Student: How does an antibody grip a surface where exposed hydrophobic side chains sit among acids and lysines? The target is a DUF2383 domain-containing protein from Turicibacter: MENNQEIIKELNKFLKGTKMGVDTFKQYEEKAQTPELKQELNKIISIFKAHEEKTAAAIKKLGGEADDSIGITGELASMFEKIKDIFVDTDQEVLERAIKAVNMGKDQGTKVLQTCKDLKADPFIIDRLTEILNDYETTSKALNKLSK

The starting Fv is: VH: EVKLHQSGAELVNPGASVKISCKAPGYTSRISNIEWVKQRPGHGLEWIGEIFFYYGIINYNEKFKDKATFTADTSSNTAYMQLSSLTSDDSAVYYCAKSSFGYWGQGTTVTVSS VL: DIELTQSPSSMYASLGERVTITCKASQDVDDELNWFQQKPGKSPKTLIYHATYLVDGVPSRFSGSGSGQDYSLIISSLEFEDMGIYYCLQYDNTPYTFGGGTKLELK

A model of the two together, with the target as the first chain:
């Protein structure tokens, strides 16, 4: 039970990072030139919105609340500096930025998953995070395929 | 073809304050931010800091944290920089920039009278 | 702070000449480096972003190269309109920093 408070804190940090990812990919979709890239970016936005729902539900199942009022500190602030509003003119640059952003999200999720394992989180939390990370891997592969 | 529009030139007395505006067109992006830059003749360019419209993140260059104050109005897509306790060293052209310095404002000249 | 050292600080060149301006960073900046031009009394104009990408509408005679700590701006054949001051800047780590500039004048 004491570990659930720390797990909820980690999940809320991940939830905020996921919300930042949705906003970031909305920017990339607006900057993309071709319909094919816009369509792929919209699929990714939908996937990340589903991740928000899954993460919020996991927090509620542990008896916590999704907390949008948490300030941006530490690792999230560093990630935000790397994914902020960017200058791009071409689909190639949009793809490169999108791949970097997915990899940053995957790295954050991997750390959250490991922390939850170390805190002996309920297996359903581990399963949800693993599902999310699999989606990140699939998304990274799809983006890399478009870059060639 | 993003154009940043800054407020006009300022002639101010030592010890006063000045507030410079930077209006960005068009975006409702939650990750939008504005960079602020100082350019003095003979001293090159210096990054003052940045403000993010939605997330409320403000990062100051440590050199300017007691000089500059950033605010923003998300409804008008306008960022503001206030410079306080003005001295002759604050006489410069001040730029706003957006999208990792891909777009630049036209600049605002601040002249602190001696 | 990441120091950006531009070379040369100034130069004269002839029309049609190939011009190379260098920018050396005190540490790896992960290609988060822009080149911009500034003409007297005018605001900066970004030419190259992310080390090597040409801004749309900038003439193809401009190019960027390099990685890690060593970056270059190249003008393949100098035009009269290319006179001005050229700067590099890094946006990899705060505080963001600028090169000292390179003034390009017609010989």
């Amino acid at each position: 039970m004491e570990n659930n408070q720390e797990i909820i804190k980690e999940l809320n940090k991940f939830l905020k990072g996921t919300k930042m990812g949705v906003d970031t990919f909305k920017q990339y979709e607006e900057k993309a030139q071709t319909p094919e890239l816009k369509q792929e970016l919209n699929k990714i936005i939908s996937i990340f919105k589903a991740h928000e729902e899954k993460t919020a539900a996991a927090i509620k199942k542990l008896g916590g609340e999704a907390d949008d009022s948490i300030g941006i500190t530490g690792e999230l602030a560093s990630m935000f500096e790397k994914i902020k509003d960017i200058f791009v003119d071409t689909d190639q640059e949009v793809l490169e930025r999108a791949i970097k952003a997915v990899n940053m999200g995957k790295d954050q999720g991997t750390k959250v998953l490991q922390t939850c394992k170390d805190l002996k989180a309920d297996p359903f939390i581990i399963d949800r995070l693993t599902e999310i990370l699999n989606d990140y891997e699939t998304t990274s592969k799809a983006l890399n395929k478009l870059s060639k | 073809e993003v154009k940043l529009h800054q407020s006009g030139a300022e002639l101010v007395n030592p010890g006063a304050s000045v507030k410079i505006s930077c209006k960005a067109p068009g975006y409702t992006s939650r990750i939008s931010n504005i960079e602020w830059v100082k350019q003095r003749p003979g001293h090159g360019l210096e990054w003052i800091g940045e403000i993010f419209f939605y997330y409320g993140i403000i990062n100051y260059n440590e050199k300017f944290k007691d000089k500059a104050t950033f605010t923003a109005d998300t409804s008008s897509n306008t960022a503001y920089m206030q410079l306080s306790s003005l001295t002759s060293d604050d006489s410069a052209v001040y730029y706003c920039a957006k999208s990792s310095f891909g777009y630049w404002g036209q600049g605002t000249t601040v002249t602190v009278s001696s | 702070d990441i120091e950006l050292t531009q070379s040369p600080s100034s130069m004269y060149a002839s029309l049609g000449e190939r011009v190379t301006i260098t920018c050396k960073a005190s540490q790896d900046v992960d290609d988060e480096l822009n080149w911009f031009q500034q003409k007297p009394g005018k605001s900066p104009k970004t030419l190259i972003y992310h080390a090597t990408y040409l801004v749309d509408g900038v003439p193809s005679r401009f190019s960027g190269s390099g990685s890690g700590q060593d970056y270059s701006l190249i003008i393949s054949s100098l035009e009269f309109e290319d006179m001005g001051i050229y700067y590099c800047l890094q946006y990899d780590n705060t505080p963001y920093t600028f090169g000292g500039g390179t003034k390009l004048e017609l010989k």

Tutor: It must cover the greasy patches while giving nearby charges suitable partners. Every structure and outcome here is computed, and none is measured. Numbering runs sequentially along each chain. Binder residues carry HC or LC, for heavy or light chain; unlabelled residues are the target's.

Student: HC Y55 packs on M20 and F80 and hydrogen-bonds to D23, LC H50 rests on E93, and LC Y96 hydrogen-bonds to K84. Does HC Y55F + LC H50F + LC Y96F impair binding?

Tutor: Yes, predicted binding is severely impaired, with no reliable pose. Stripping these rings of their polar groups may matter, but no single replacement can be blamed.

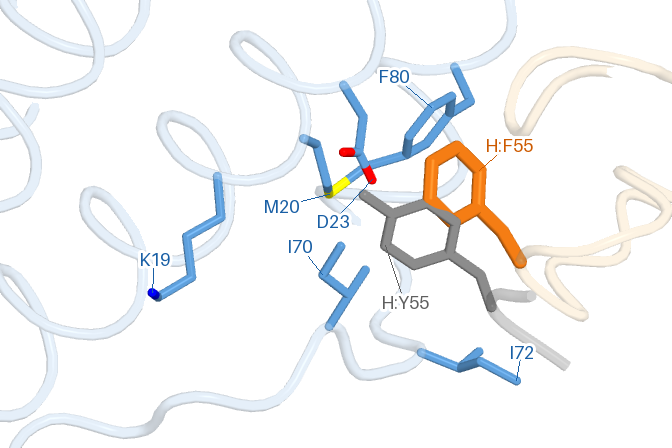
HC Y55F near M20, D23 and F80, with the old side chain gray, the new orange and target residues blue. Here and below, any dashes link polar atoms that lie close in one sampled model; the discussion ignores those that don't recur across predictions.

Student: Is HC Y55R + LC N93D + LC Y96K expected to keep, gain or lose binding? Alongside those same tyrosines, it changes LC N93, which grazes K82.

Tutor: It is likely to lose heavily, and no convincing complex forms. The new charges may poorly replace the rings' packing and hydrogen bonds.

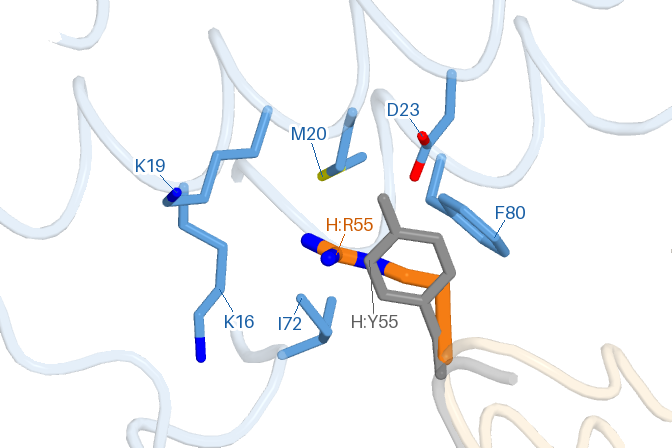
HC Y55R overlaid on the parent pose, near M20, D23 and F80.

Student: HC F52 packs against F80 and K84. Is HC F52D beneficial, detrimental or neutral?

Tutor: Strongly detrimental in the prediction, leaving no dependable pose. Aspartate probably fails to cover F80 and brings negative charge near E81.

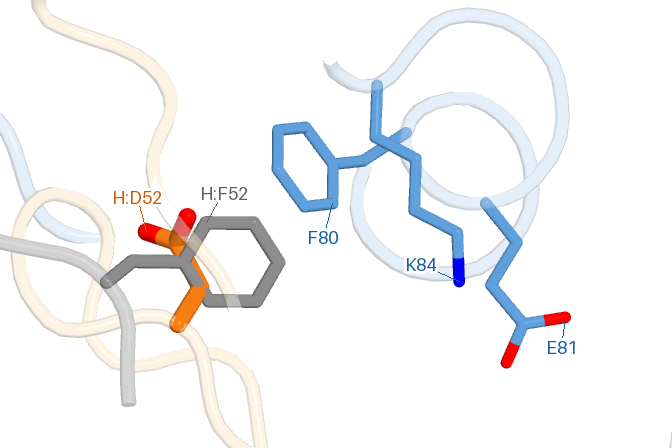
HC F52D near F80, E81 and K84.

Student: LC Y53 lies along Q92, E93 and E96, hydrogen-bonding to E96. Is the interaction likely to be reinforced by LC Y53L?

Tutor: No, likely undermined. Leucine only brushes E93, suggesting this helix suits a broad ring with a polar tip.

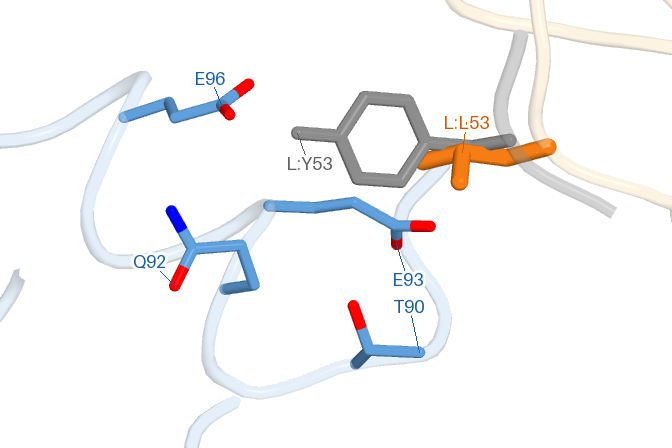
LC Y53L near Q92, E93 and E96.

Student: HC K98 forms a salt bridge with D85, HC S100 skims K84, D85 and I86, and HC Y103 packs on F87. Is binding preserved, improved or reduced following HC K98N + HC S100E + HC Y103V?

Tutor: Reduced, the model says. Glutamate pairs with R97 and valine still meets F87, but the bridge to D85 goes, as does the hydrogen bond from HC S99 to D85. Those losses may outweigh the gains.

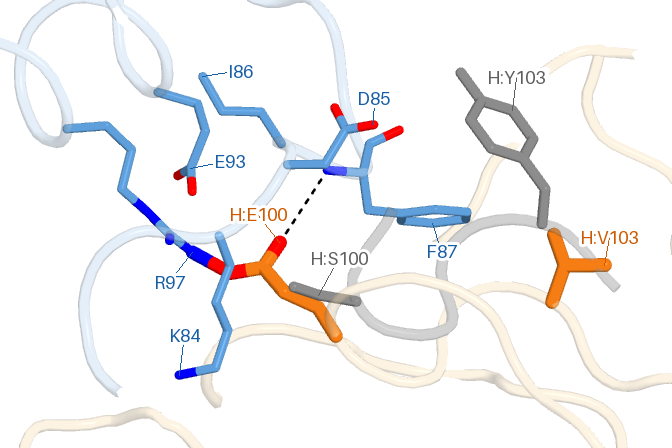
HC S100E + HC Y103V near K84, D85, F87 and R97.

Student: If HC K98P alone replaced that partner of D85, would binding suffer?

Tutor: Yes, predicted binding suffers badly, with no trustworthy pose. The asparagine variant also lacks the bridge yet still docks, so proline may additionally distort the loop.

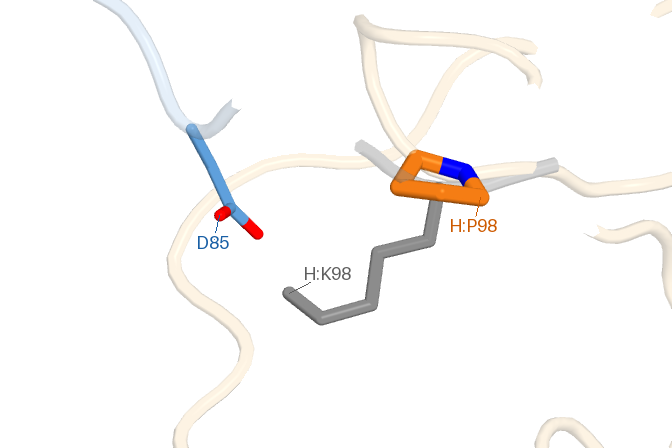
HC K98P overlaid on the parent pose, near D85.

Student: LC L54 and LC D56 barely reach D89, while HC Y55 contacts M20, D23 and F80. Does HC Y55L + LC L54I + LC D56E impair binding?

Tutor: Yes, greatly, by prediction, and the pose becomes uncertain. Losing tyrosine's ring and hydroxyl is a plausible cause, though untested alone.

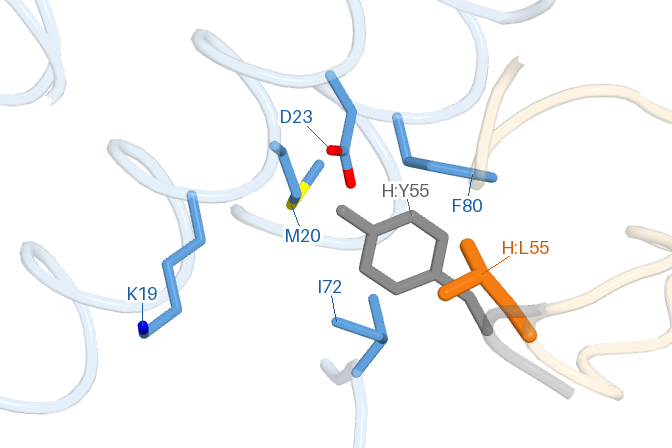
HC Y55L overlaid on the parent pose, near M20, D23 and F80.

Student: HC Y27 grazes E30, HC F52 meets F80 and K84, and HC Y103 meets F87. Should HC Y27R + HC F52L + HC Y103V keep, gain or lose binding?

Tutor: A large loss is expected, without a credible pose. The valine appears in an earlier variant that docks, so suspicion falls more on the other replacements.

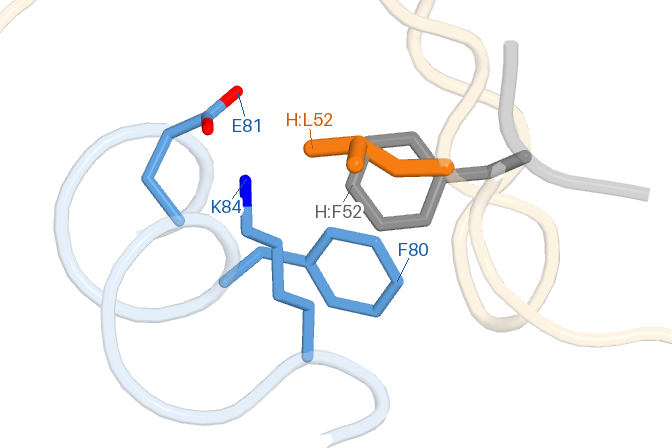
HC F52L overlaid on the parent pose, near F80, E81 and K84.

Student: HC S99 hydrogen-bonds to D85, packs on F87 and bonds with it backbone to backbone. Choose a label for HC S99K: beneficial, detrimental or neutral.

Tutor: Beneficial, as modelled, and this becomes the parent sequence. Lysine packs along D85 and F87 and hydrogen-bonds to the I86 backbone, while LC H50 gains contact with R97. The longer side chain seems to fit this target loop well enough to offset nearby K31 and the loss of the HC K98 salt bridge.

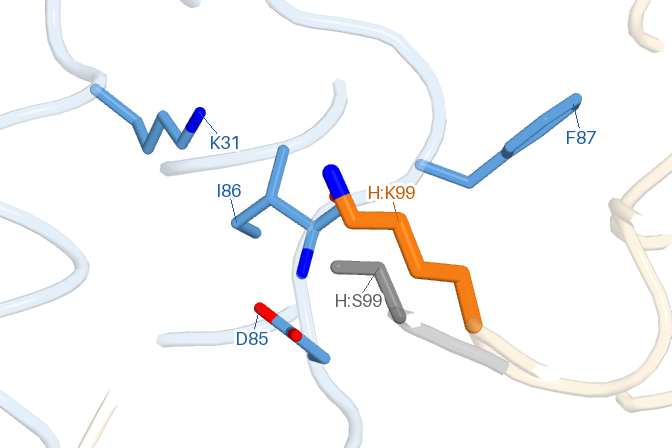
HC S99K near K31, D85, I86 and F87.

Student: LC Y91 packs on K84 and bonds to it through its backbone. LC N93 now hydrogen-bonds to K82, and LC Y96 to K84 and the E81 backbone. Is the interaction reinforced by LC Y91N + LC N93F + LC Y96R?

Tutor: Yes, likely reinforced, making this the parent sequence. Asparagine retains the backbone bond, phenylalanine hardly reaches K82, and arginine keeps the E81 backbone bond while adding a salt bridge to E81. That pairing may outweigh repulsion from K84, although no variant isolates it.

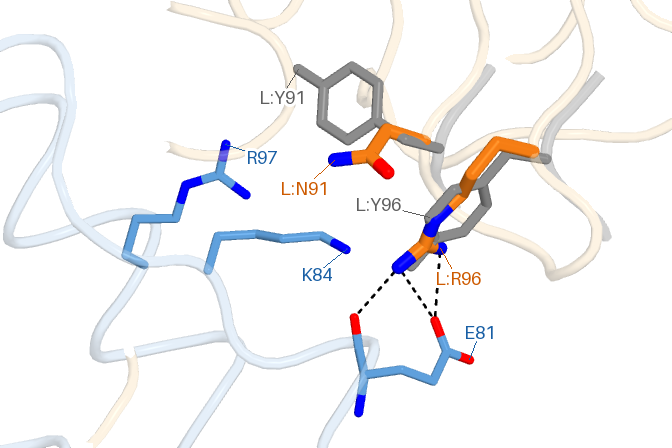
LC Y96R + LC Y91N near E81, K84 and R97.

Student: LC H50 now packs on E93, E96 and R97 and hydrogen-bonds to E93 and K100. Is binding preserved, improved or reduced following LC H50Q?

Tutor: Reduced, in the calculation. Glutamine hydrogen-bonds to E96 and R97 but loses the packing, so the flat ring probably contributes more than polarity.

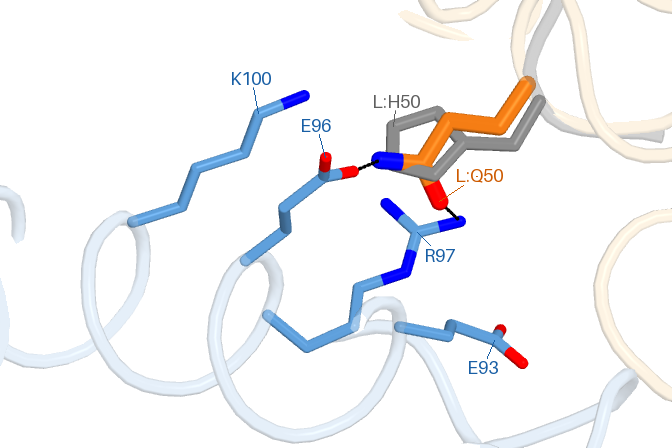
LC H50Q near E93, E96, R97 and K100.

Student: HC S100 only grazes K84. If HC S100V were made, would binding suffer?

Tutor: Yes, predicted binding would suffer greatly. Valine packs on K84, but LC D30 loses its backbone bond to K100 and LC Y49 its bond to R97. Branching may disturb the loop, though the local contacts don't explain so large a drop.

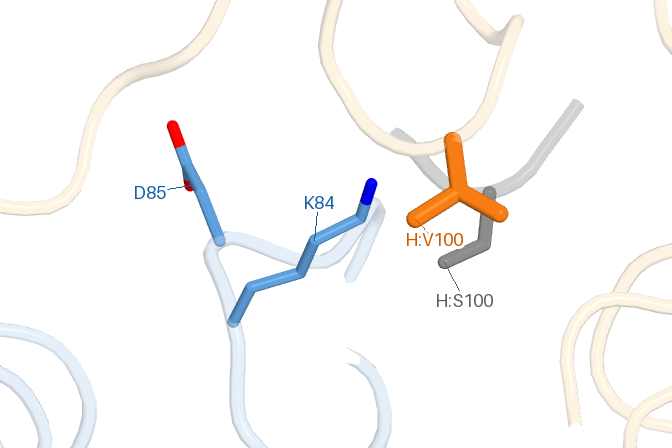
HC S100V near K84 and D85.

Student: HC S32 hydrogen-bonds to D85 in the parent sequence. Does HC S32N impair binding?

Tutor: Yes, predicted binding is impaired. Asparagine finds no stable partner, the pose shifts, and HC Y55 leaves F80. The small hydroxyl apparently fits where a longer amide cannot.

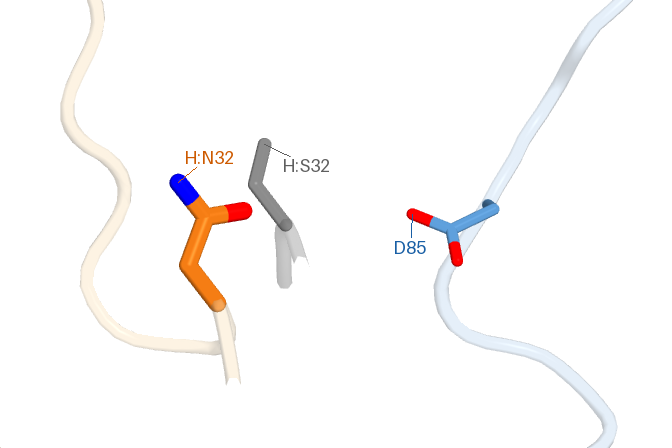
HC S32N near D85.

Student: HC F52 now packs on F80 and E81, HC K99 lies along D85 to F87, and the LC N91 backbone bonds to K84. Would HC F52M + HC K99T + LC N91F keep, gain or lose binding?

Tutor: It is likely to lose substantially. Methionine meets M20 and K84 instead, threonine keeps the packing but lacks the I86 bond, and phenylalanine makes no lasting contact. Any of these could contribute.

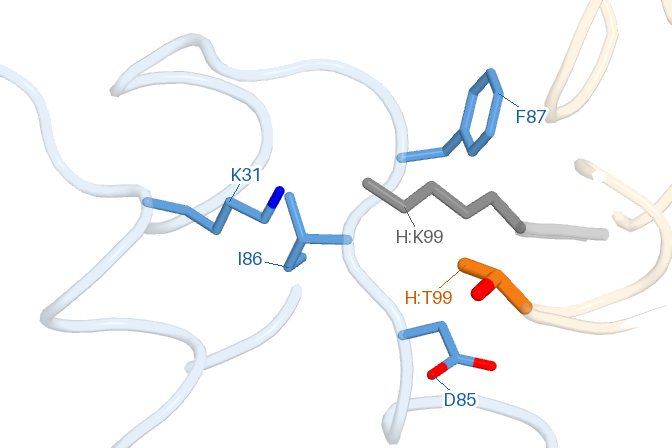
HC K99T near K31, D85, I86 and F87.

Student: HC S32 bonds to D85, HC G102 skims F87, and LC D92 holds K82 by a salt bridge and a backbone bond. Is HC S32V + HC G102V + LC D92T beneficial, detrimental or neutral?

Tutor: Very detrimental, by prediction. HC V102 packs on F87, but HC V32 scarcely touches D85 and LC T92 releases K82. Extra hydrophobic contact seems not to repay the lost polar pairings.

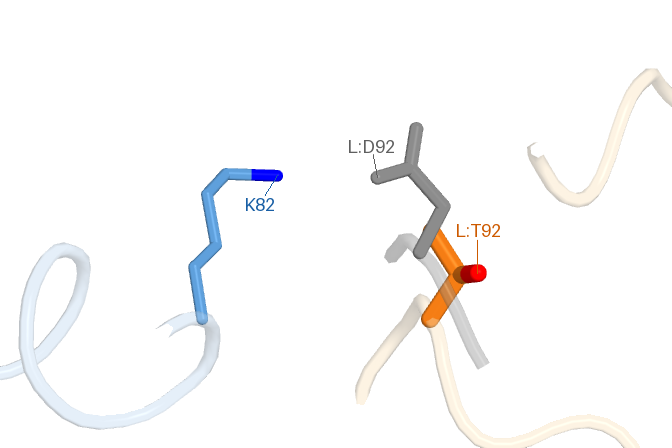
LC D92T near K82.

Student: LC Y53 now covers V88, Q92, E93 and E96, hydrogen-bonding to E96 and the E93 backbone. Is the interaction reinforced by LC Y53K?

Tutor: No, likely undermined, and sharply. Despite the nearby glutamates, lysine barely reaches them. As with leucine, the missing ring and hydroxyl probably matter.

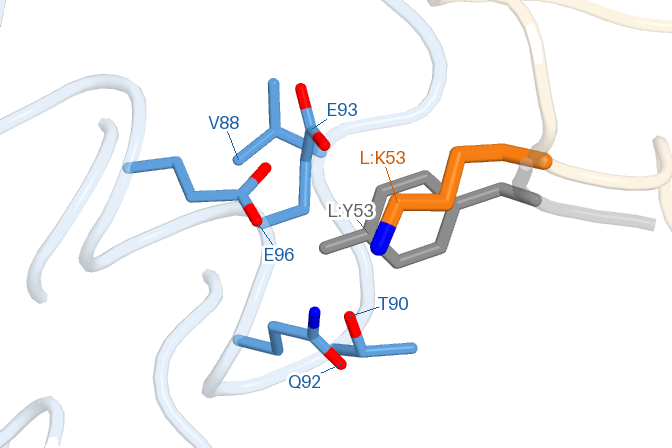
LC Y53K near V88, Q92, E93 and E96.

Student: HC S29 packs on Q27 and bonds to D85. HC Y55 and HC I57 both cover I72 and F80, with the tyrosine also contacting M20 and D23. Is binding preserved, improved or reduced following HC S29G + HC Y55F + HC I57L?

Tutor: Greatly reduced in the model, with no believable pose. Losing the hydroxyls that meet D85 and D23 may be responsible, as may the altered branching beside F80.

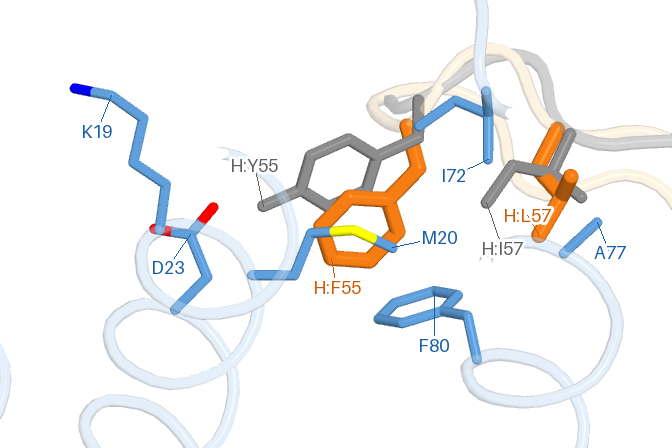
HC Y55F + HC I57L overlaid on the parent pose, near M20, D23, I72 and F80.

Student: Which design comes out best?

Tutor: The one carrying HC S99K + LC Y91N + LC N93F + LC Y96R, predicted to bind far better than the start, with a confidently modelled interface: VH: EVKLHQSGAELVNPGASVKISCKAPGYTSRISNIEWVKQRPGHGLEWIGEIFFYYGIINYNEKFKDKATFTADTSSNTAYMQLSSLTSDDSAVYYCAKKSFGYWGQGTTVTVSS VL: DIELTQSPSSMYASLGERVTITCKASQDVDDELNWFQQKPGKSPKTLIYHATYLVDGVPSRFSGSGSGQDYSLIISSLEFEDMGIYYCLQNDFTPRTFGGGTKLELK

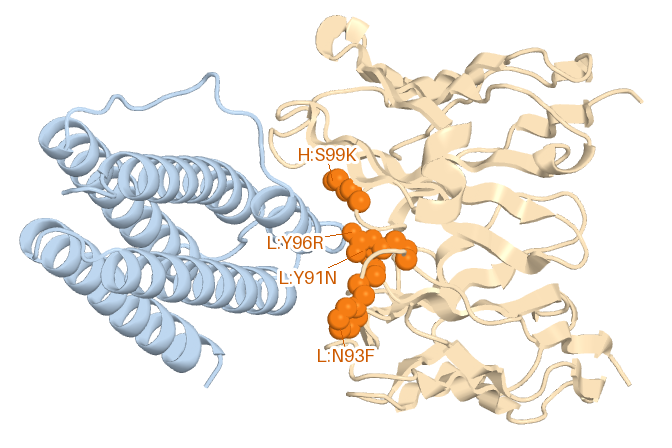
The final complex, target pale blue and binder pale orange, with changed side chains as orange spheres.

Student: What does this target want from a binder?

Tutor: The predictions favor aromatic cover around F80 from HC F52 and HC Y55, with HC I57 alongside and the tyrosine hydroxyl meeting D23. Every variant replacing HC Y55 loses its pose, though each carries other replacements too.

Along the D85 to F87 loop, they favor a small hydroxyl at HC 32 and a long lysine at HC 99. On the helix bearing E93 and E96, they favor polar rings, LC H50 and LC Y53. The best design also pairs LC R96 with E81, LC D92 with K82, and LC E32 with R97 and K100.

They disfavor aspartate at HC 52, proline at HC 98, valine at HC 100, and trading a well-packed ring for a flexible side chain merely because its charge or polarity looks suitable.